# Shaping a helical minibinder for a DUF7673 domain

A single cysteine sits among leucines, isoleucines and alanines at this helical binding site, with acidic and basic side chains around the rim. The target is a DUF7673 domain-containing protein from Comamonadaceae, and the binder is a 66-residue miniprotein with three helices.

Target sequence: MQIAPANVGLKWQASASSRETRERRHRARLAQIQSTQVVCGRGDRARVDTEATLIERACLLADELAAHAATERGLEALSALLRRVEEDPSPRTRDIRVFIEAVWECKPLPLAALRTPCEPAQADMLAVLDAWRHSRCVLAEQVEGGLARVARAVERRR

Starting binder: MSKIEEEILEFAKEWIEIEDPEEKKRELKEFILKIMKRTSKEDYEYVFELFIIEIIYVREQKRKKQ

The two are predicted to dock like this:
């Protein structure tokens, strides 16, 4: 079965293109903040409240910057977790694989899986969860190597 | 280069280093309101656009150092 090498190469280029796409969408959302307006007044006397508009835009800006940063950190953290599994496919990384599968397929996650790995892996898991809750992208699709890499990491064979 | 542009850049440099998300949002709102009091209404849109540009610039410079 020789599909993975070709798909890995294509996925690597797609992952780099995916980062550019995420940045483009992020900048588009930043530009959209400029069109947000808060209106005051009633009926045909409604008008833009300049101070409230700028305050709302500041909130939206901070939220978008935080969500994008958390998403990018989560993707890096997911890649690091995948690397741990790839470098050690033994039972020692089982809980990391359980975590990755839960995030990928929205399956129940045993909380013990968050405590069993070493502290750096635990930190990466928290970063992945932080990115996951923002729902900016499907992490398994956007991580370097994409779905093929994630599927390999969670696959269990004898 | 205007004094406001320099203040926005200096704020962005400090602001990017704030780790607490609630403090980060609070500091940003306070700064925007402060700048707004020192500019005319006709320029608010342009000043906010410039603010976004400077924050993105600082963020990119930080990413390149890493």
């Amino acid at each position: 079965m020789q599909i993975a090498p070709a798909n890995v190469g294509l996925k690597w280029q797609a992952s780099a293109s995916s980062r550019e796409t995420r940045e483009r969408r992020h900048r588009a959302r930043l530009a959209q903040i400029q069109s947000t307006q808060v209106v005051c007044g009633r009926g045909d006397r409604a008008r833009v409240d300049t101070e409230a508009t700028l305050i709302e835009r500041a909130c939206l800006l901070a939220d978008e910057l935080a969500a994008h940063a958390a998403t990018e950190r989560g993707l890096e953290a997911l890649s690091a977790l995948l690397r741990r599994v790839e470098e050690d496919p033994s039972p020692r990384t089982r809980d990391i694989r359980v975590f990755i599968e839960a995030v990928w397929e929205c399956k129940p996650l045993p909380l013990a899986a968050l405590r069993t790995p070493c502290e750096p892996a635990q930190a990466d898991m928290l970063a992945v969860l932080d990115a996951w809750r923002h729902s900016r992208c499907v992490l398994a699709e956007q991580v370097e190597g994409g779905l093929a890499r994630v599927a390999r990491a969670v696959e269990r064979r004898r | 280069m205007s004094k406001i542009e320099e203040e926005i850049l200096e704020f962005a440099k400090e602001w990017i280093e704030i780790e607490d998300p609630e403090e980060k949002k609070r500091e940003l709102k306070e700064f925007i309101l402060k700048i707004m009091k020192r500019t005319s209404k006709e320029d608010y849109e342009y000043v906010f656009e410039l603010f976004i540009i400077e924050i993105i610039y600082v963020r990119e410079q930080k990413r390149k150092k890493q």

All structures and changes in binding described here come from computation, with none measured in an experiment. Each mutant is compared with the parent, meaning the best design so far, and every swap is in the binder.

## 1. What does Glu60 to Arg do?

The modelled interface deteriorates sharply. Glu60, on the binder's third helix, lies near the target's Glu23, so reversing its charge might seem attractive. Yet the mutant has no reliable pose. One possibility is that arginine crowds too much positive charge between the binder's Arg59 and Arg63 and the target's Arg27.

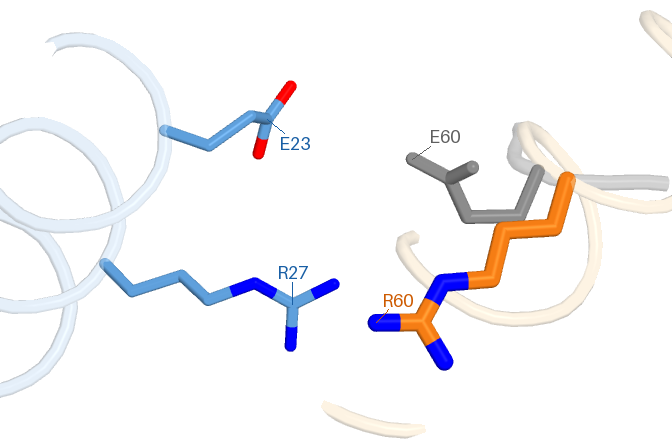
Glu60 to Arg laid onto the parent's pose, with the old side chain gray, the new one orange and the target's Glu23 and Arg27 blue. The close-ups each come from a single predicted structure, whose polar contacts are dashed; the text follows the consensus of the predictions, so the two can differ.

## 2. How do Glu45 to Phe, Ile56 to Ala and Glu60 to Thr fare together?

They bring a steep deterioration in the modelled interface, and the binder's placement becomes uncertain. In the parent, Glu45 forms a salt bridge with the target's Arg57, and Ile56 rests against its Leu30. Phenylalanine cannot make that bridge and alanine has little reach, but the three swaps cannot be judged separately.

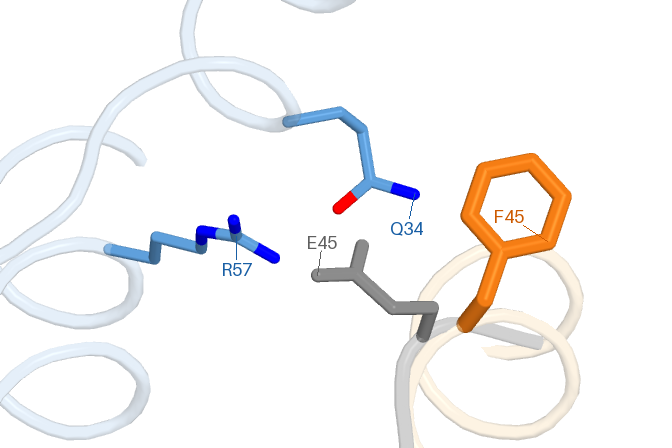
Glu45 to Phe on the parent's pose, beside the target's Gln34 and Arg57.

## 3. What follows from Lys25 to Tyr, Lys29 to Asn and Glu49 to Tyr?

The modelled interface deteriorates badly, with no dependable docking. Both lysines lie on the second helix: Lys25 touches the target's Ala62 and pairs with Asp63, while Lys29 leans on Cys59. Glu49 only grazes the target's Gln34. Losing the lysines' length and charge is a plausible cause.

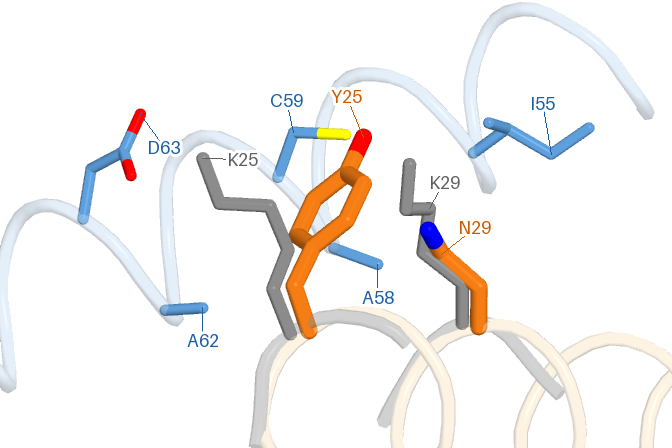
Lys25 to Tyr and Lys29 to Asn on the parent's pose, near the target's Cys59, Ala62 and Asp63.

## 4. What happens with Leu33 to Tyr?

A large deterioration of the modelled interface follows. The parent's Leu33, on the second helix, sits against the target's Ile55, whereas the mutant finds no convincing position. A broad, rigid ring may fit this spot poorly.

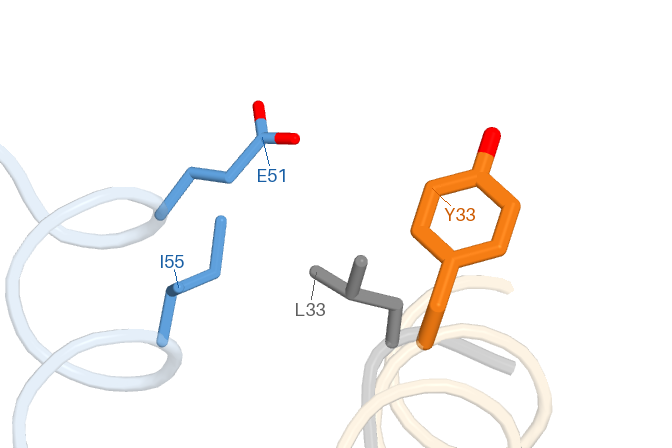
Leu33 to Tyr on the parent's pose, with the target's Glu51 and Ile55.

## 5. How does the binder respond to Glu45 to Arg?

Its modelled interface deteriorates severely, and no trustworthy pose remains. The swap replaces the acidic partner of the target's Arg57 with another positive charge, probably turning attraction into repulsion.

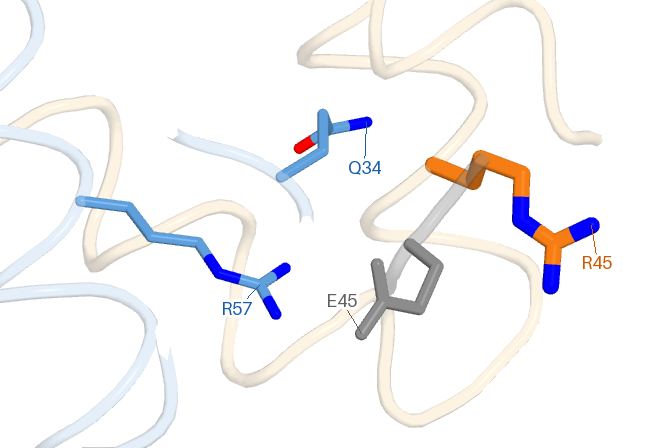
Glu45 to Arg on the parent's pose, near the target's Gln34 and Arg57.

## 6. What comes of Lys29 to Asp, Leu33 to Asn and Phe48 to His?

The modelled interface deteriorates greatly, leaving the binding mode unresolved. In the parent, the third helix's Phe48 lies among the target's Ile33, Gln34, Arg57, Ala58 and Leu61, while Lys29 and Leu33 cover its Cys59 and Ile55. All three replacements are smaller and polar, which probably suits this largely nonpolar surface poorly.

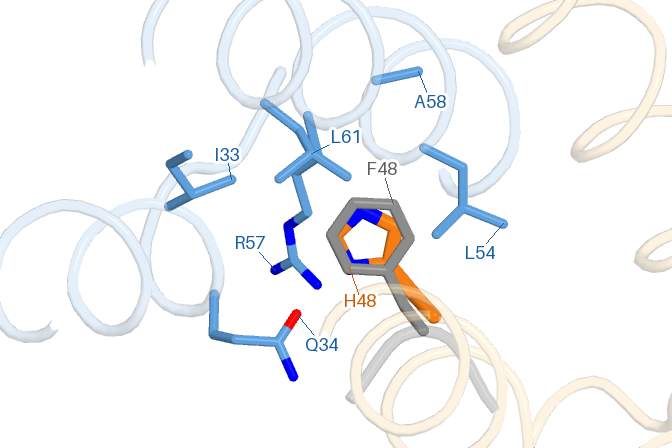
Phe48 to His on the parent's pose, among the target's Ile33, Gln34, Arg57, Ala58 and Leu61.

## 7. And Lys29 to Asp on its own?

This swap alone makes the modelled interface deteriorate sharply, again without a credible pose. Lysine's long carbon chain can lie across the target's Cys59. Aspartate probably falls short, and it brings negative charge to a target helix already carrying Glu51 and Asp63.

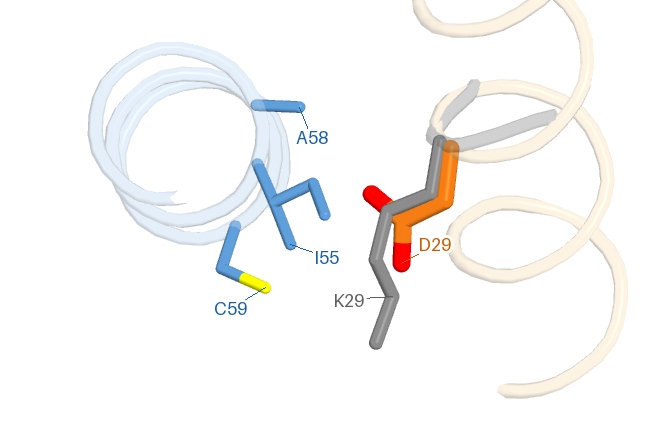
Lys29 to Asp on the parent's pose, facing the target's Ile55, Ala58 and Cys59.

## 8. Where do Phe48 to Asn, Glu49 to Gln and Ile56 to Trp lead?

They lead to a steep deterioration of the modelled interface, with no clear docking. Asparagine offers little to replace Phe48's broad contact, and tryptophan may be too bulky where Ile56 meets the target's Leu30. Glu49 has little contact to lose, though the effects are not separated.

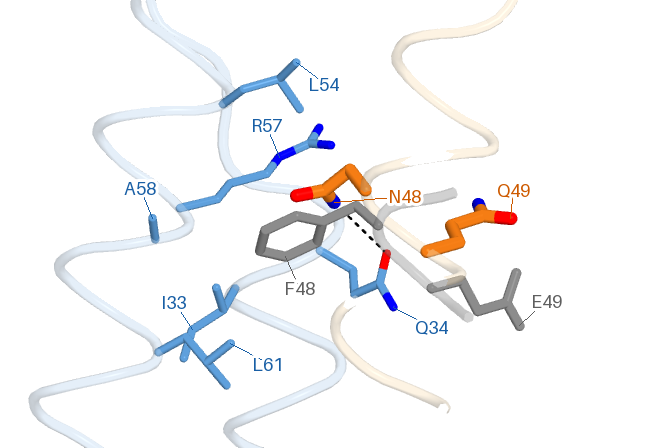
Phe48 to Asn and Glu49 to Gln, with target residues including Gln34, Arg57 and Leu61.

## 9. What does Leu33 to Arg do?

The modelled interface improves, and this mutant becomes the parent. Arg33 keeps leucine's contact with the target's Ile55 and adds a salt bridge to Glu51. A flexible stem with a charged tip seems to serve both neighbors, as tyrosine and asparagine could not. Elsewhere, the binder's Lys29 gains the target's Ile55 and Ile56 gains Arg27, while Leu28 leaves Ala62.

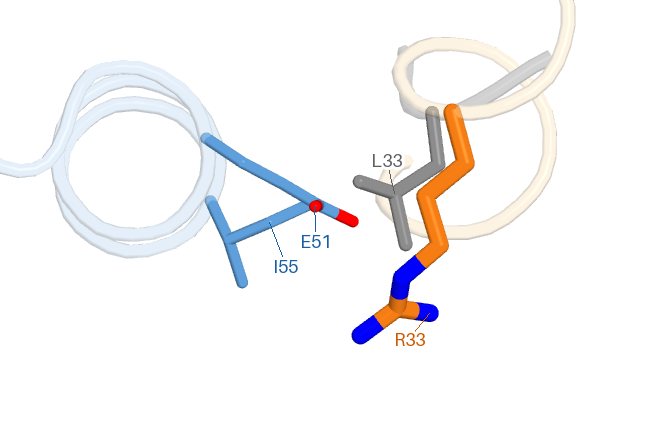
Leu33 to Arg, beside the target's Glu51 and Ile55.

## 10. How do Trp15 to Phe, Met36 to Lys and Glu49 to Gly fare?

Together they make the modelled interface deteriorate badly, and the pose becomes unreliable. The parent's Trp15 reaches from the first helix to the target's Ala62 and Leu65, and Met36 lies against its Glu51 and Leu54. Lysine may cover that leucine poorly, and glycine can loosen a helix, but no single culprit emerges.

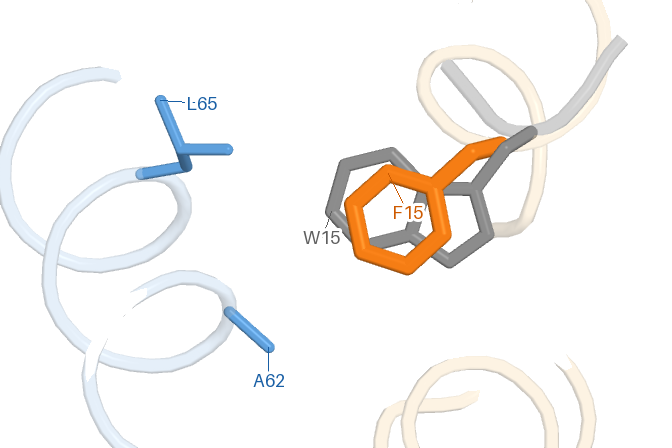
Trp15 to Phe on the parent's pose, near the target's Ala62 and Leu65.

## 11. What is the effect of Leu28 to Phe, Tyr44 to Glu and Arg63 to Asn?

The modelled interface deteriorates markedly. Phe28 adds the target's Leu54 to its Ala58 contact, but Glu44 only brushes Thr50, where tyrosine covered both Thr50 and Leu54. Asn63 loses touch with the target's Arg19. The binder's Lys29, Arg33 and Phe48 also shed contacts, and gains at Trp15 and Lys24 apparently fail to compensate.

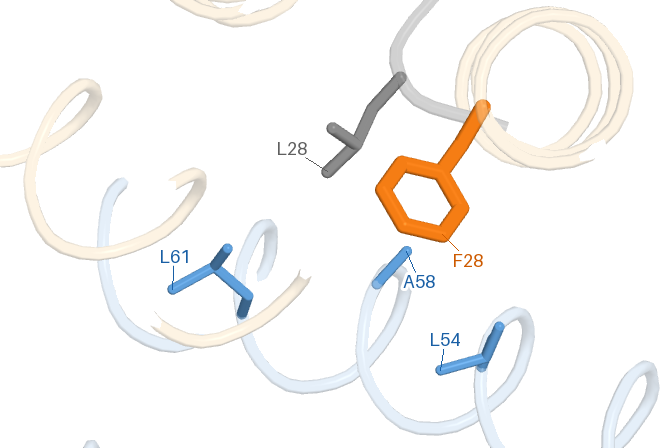
Leu28 to Phe, with the target's Leu54, Ala58 and Leu61.

## 12. What happens with Ile55 to Glu, Ile56 to Met and Glu60 to Ile?

The deterioration in the modelled interface is large. The binder's Glu55 still meets the target's Leu65, but sets a charge against a nonpolar side chain. Met56 loses the target's Leu30 and scarcely reaches Arg27, and Ile60 makes no lasting contact. Poorer hydrophobic packing probably outweighs any relief from removing an acid near the target's Glu23.

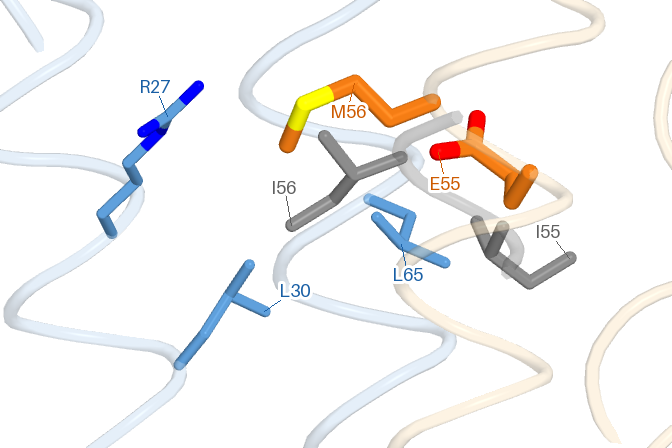
Ile56 to Met and Ile55 to Glu, with the target's Arg27, Leu30 and Leu65.

## 13. What follows from Lys25 to Ile, Glu49 to Ile and Arg59 to Tyr?

The modelled interface deteriorates severely, with no settled pose. In the parent, Lys25 pairs with the target's Asp63, while Arg59 pairs with Glu23 and hydrogen-bonds to His26. Neither replacement can form a salt bridge, which may matter more than the change at the peripheral Glu49.

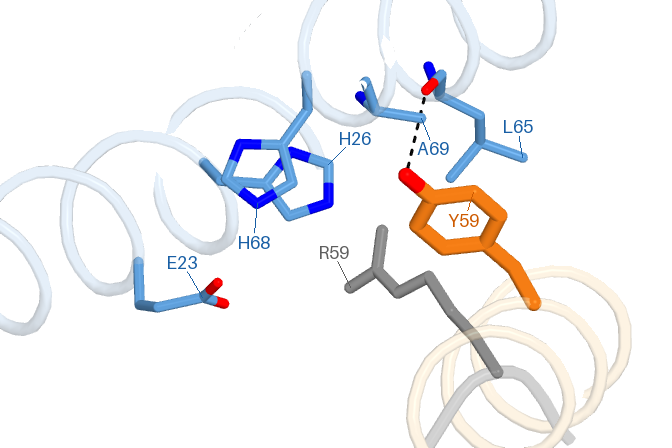
Arg59 to Tyr, with target residues including Glu23, His26 and Leu65.

## 14. How does the binder respond to Trp15 to Tyr?

Its modelled interface improves, making this the new parent. The smaller ring keeps the target's Leu65 and gives up Ala62, and the binder's Glu60 no longer sits close to the like-charged Glu23 of the target. That relief may help, but the contacts do not clearly explain the gain.

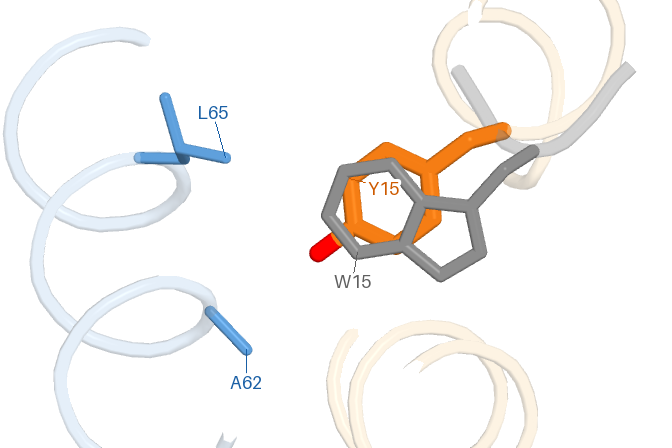
Trp15 to Tyr, beside the target's Ala62 and Leu65.

## 15. What does Arg59 to Gln do?

The modelled interface deteriorates. Glutamine preserves the hydrogen bond to the target's His26 but loses the salt bridge to Glu23. The binder's Glu60 now pairs with the target's Arg27, and Phe48 trades Ala58 for Ile33. These shifts seem insufficient to replace arginine's charge pairing.

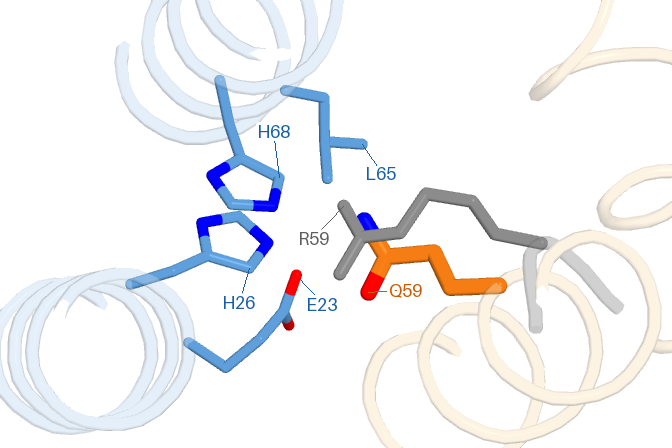
Arg59 to Gln, with the target's Glu23, His26, Leu65 and His68.

## 16. What about Glu49 to Gly, Arg59 to Gln and Arg63 to Met?

This combination makes the modelled interface deteriorate sharply. Gln59 again holds only the target's His26. Met63 touches the target's Glu23 and removes a like charge near Arg19, while Gly49 still just skims Gln34. The fall exceeds that with Gln59 alone, implicating one or both added swaps, perhaps through a less stable helix.

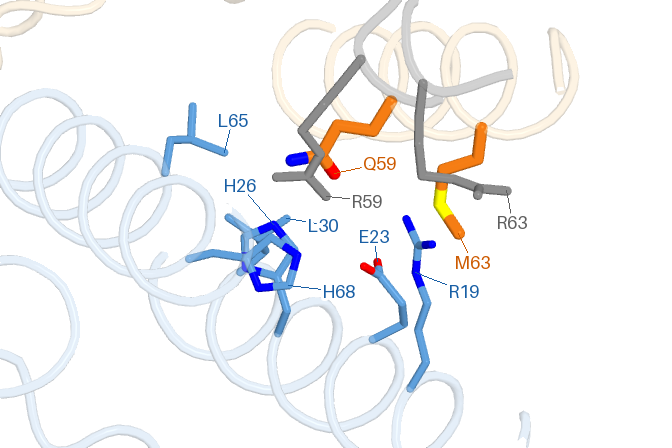
Arg59 to Gln and Arg63 to Met, near the target's Arg19, Glu23 and His26.

## 17. What comes of Arg59 to Leu?

A steep deterioration of the modelled interface results. Leucine loses both polar links, to the target's Glu23 and His26, and merely grazes Leu65. Since glutamine keeps one link and costs less, both probably contribute.

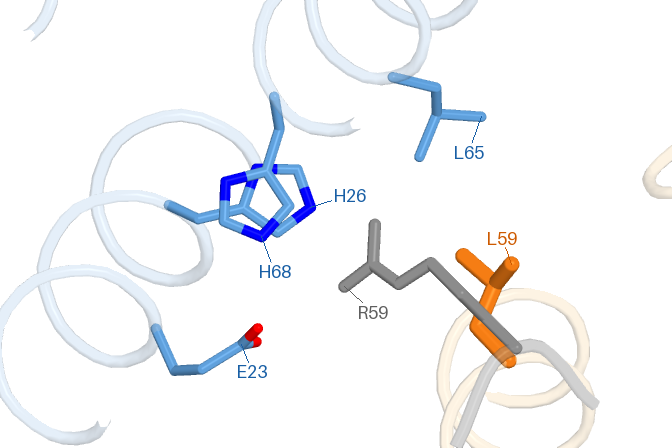
Arg59 to Leu, with the target's Glu23, His26, Leu65 and His68.

## 18. How do Phe48 to Leu, Ile52 to Val and Arg59 to Gly fare?

The modelled interface deteriorates greatly. Leu48 exchanges the target's Ala58 for Leu54, Val52 loses Gln34, and Gly59 has no stable contact. The binder's Leu28 and Phe51 also slip off the target's Leu61. Given the single swaps at position 59, losing arginine is a likely contributor.

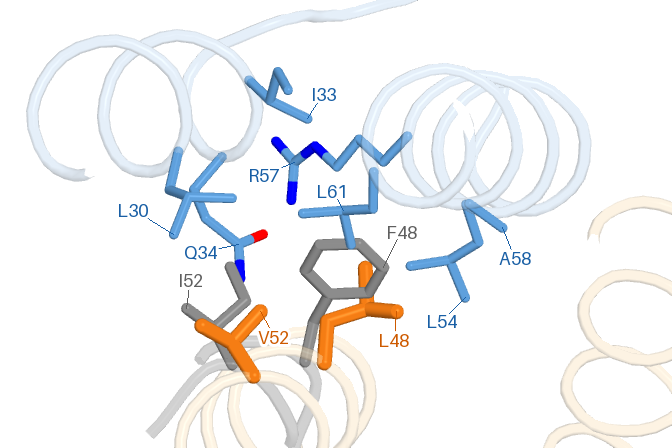
Phe48 to Leu and Ile52 to Val, with target residues including Gln34, Leu54 and Leu61.

## 19. What is the effect of Ile32 to Val, Phe48 to Leu and Phe51 to Met?

The modelled interface improves, and all three swaps are kept. Val32 settles against the target's Leu54 and Ala58, which isoleucine only brushed. Leu48 meets the target's Gln34, Leu54 and Arg57, while Met51 gives up Leu61. The binder's Glu45 gains a backbone hydrogen bond with the target's Gln34, and Ile52 shifts onto Leu30, though Lys29 and Arg33 leave Ile55. Smaller side chains may let the helices seat differently, but no swap earns the credit alone.

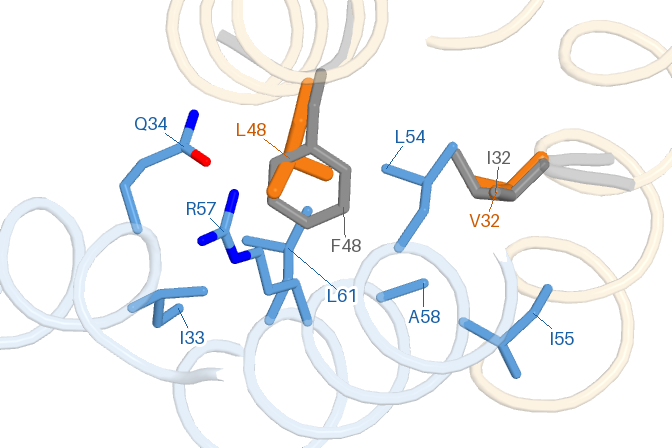
Phe48 to Leu and Ile32 to Val, with target residues including Gln34, Leu54, Arg57 and Ala58.

## What does this target want from a binder?

The best design is mutant 19, which carries Trp15 to Tyr, Ile32 to Val, Leu33 to Arg, Phe48 to Leu and Phe51 to Met. Its interface is confidently modelled and predicted to be far better than the starting one.

Final binder: MSKIEEEILEFAKEYIEIEDPEEKKRELKEFVRKIMKRTSKEDYEYVLELMIIEIIYVREQKRKKQ

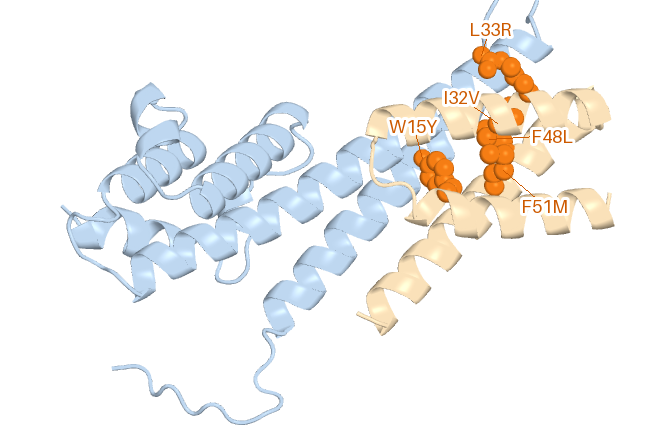
The final complex, with the target pale blue, the binder pale orange and side chains that differ from the start as orange spheres.

The predictions favor a nonpolar core of modestly sized side chains. The binder's Leu28, Val32, Met36, Leu48 and Ile52 cover the target's Leu54, Ala58 and Leu61 between them. Tyr15 and Ile55 meet the target's Leu65, Ile56 meets Leu30, and Tyr44 covers Thr50 and Leu54.

At the rim, they favor long, positive side chains: Arg59 for the target's Glu23 and His26, Lys25 for Asp63, and Lys29 across Cys59. Arginine is also preferred at binder position 33, although its bridge to the target's Glu51 is not among the final design's steady contacts.

The clearest things to avoid, each tested alone, are arginine at binder positions 45 or 60, aspartate at 29, tyrosine at 33, and glutamine or leucine at 59. Polar replacements at 48 and acids at 44 or 55 also look unfavorable in the models, but that evidence comes only from combined swaps.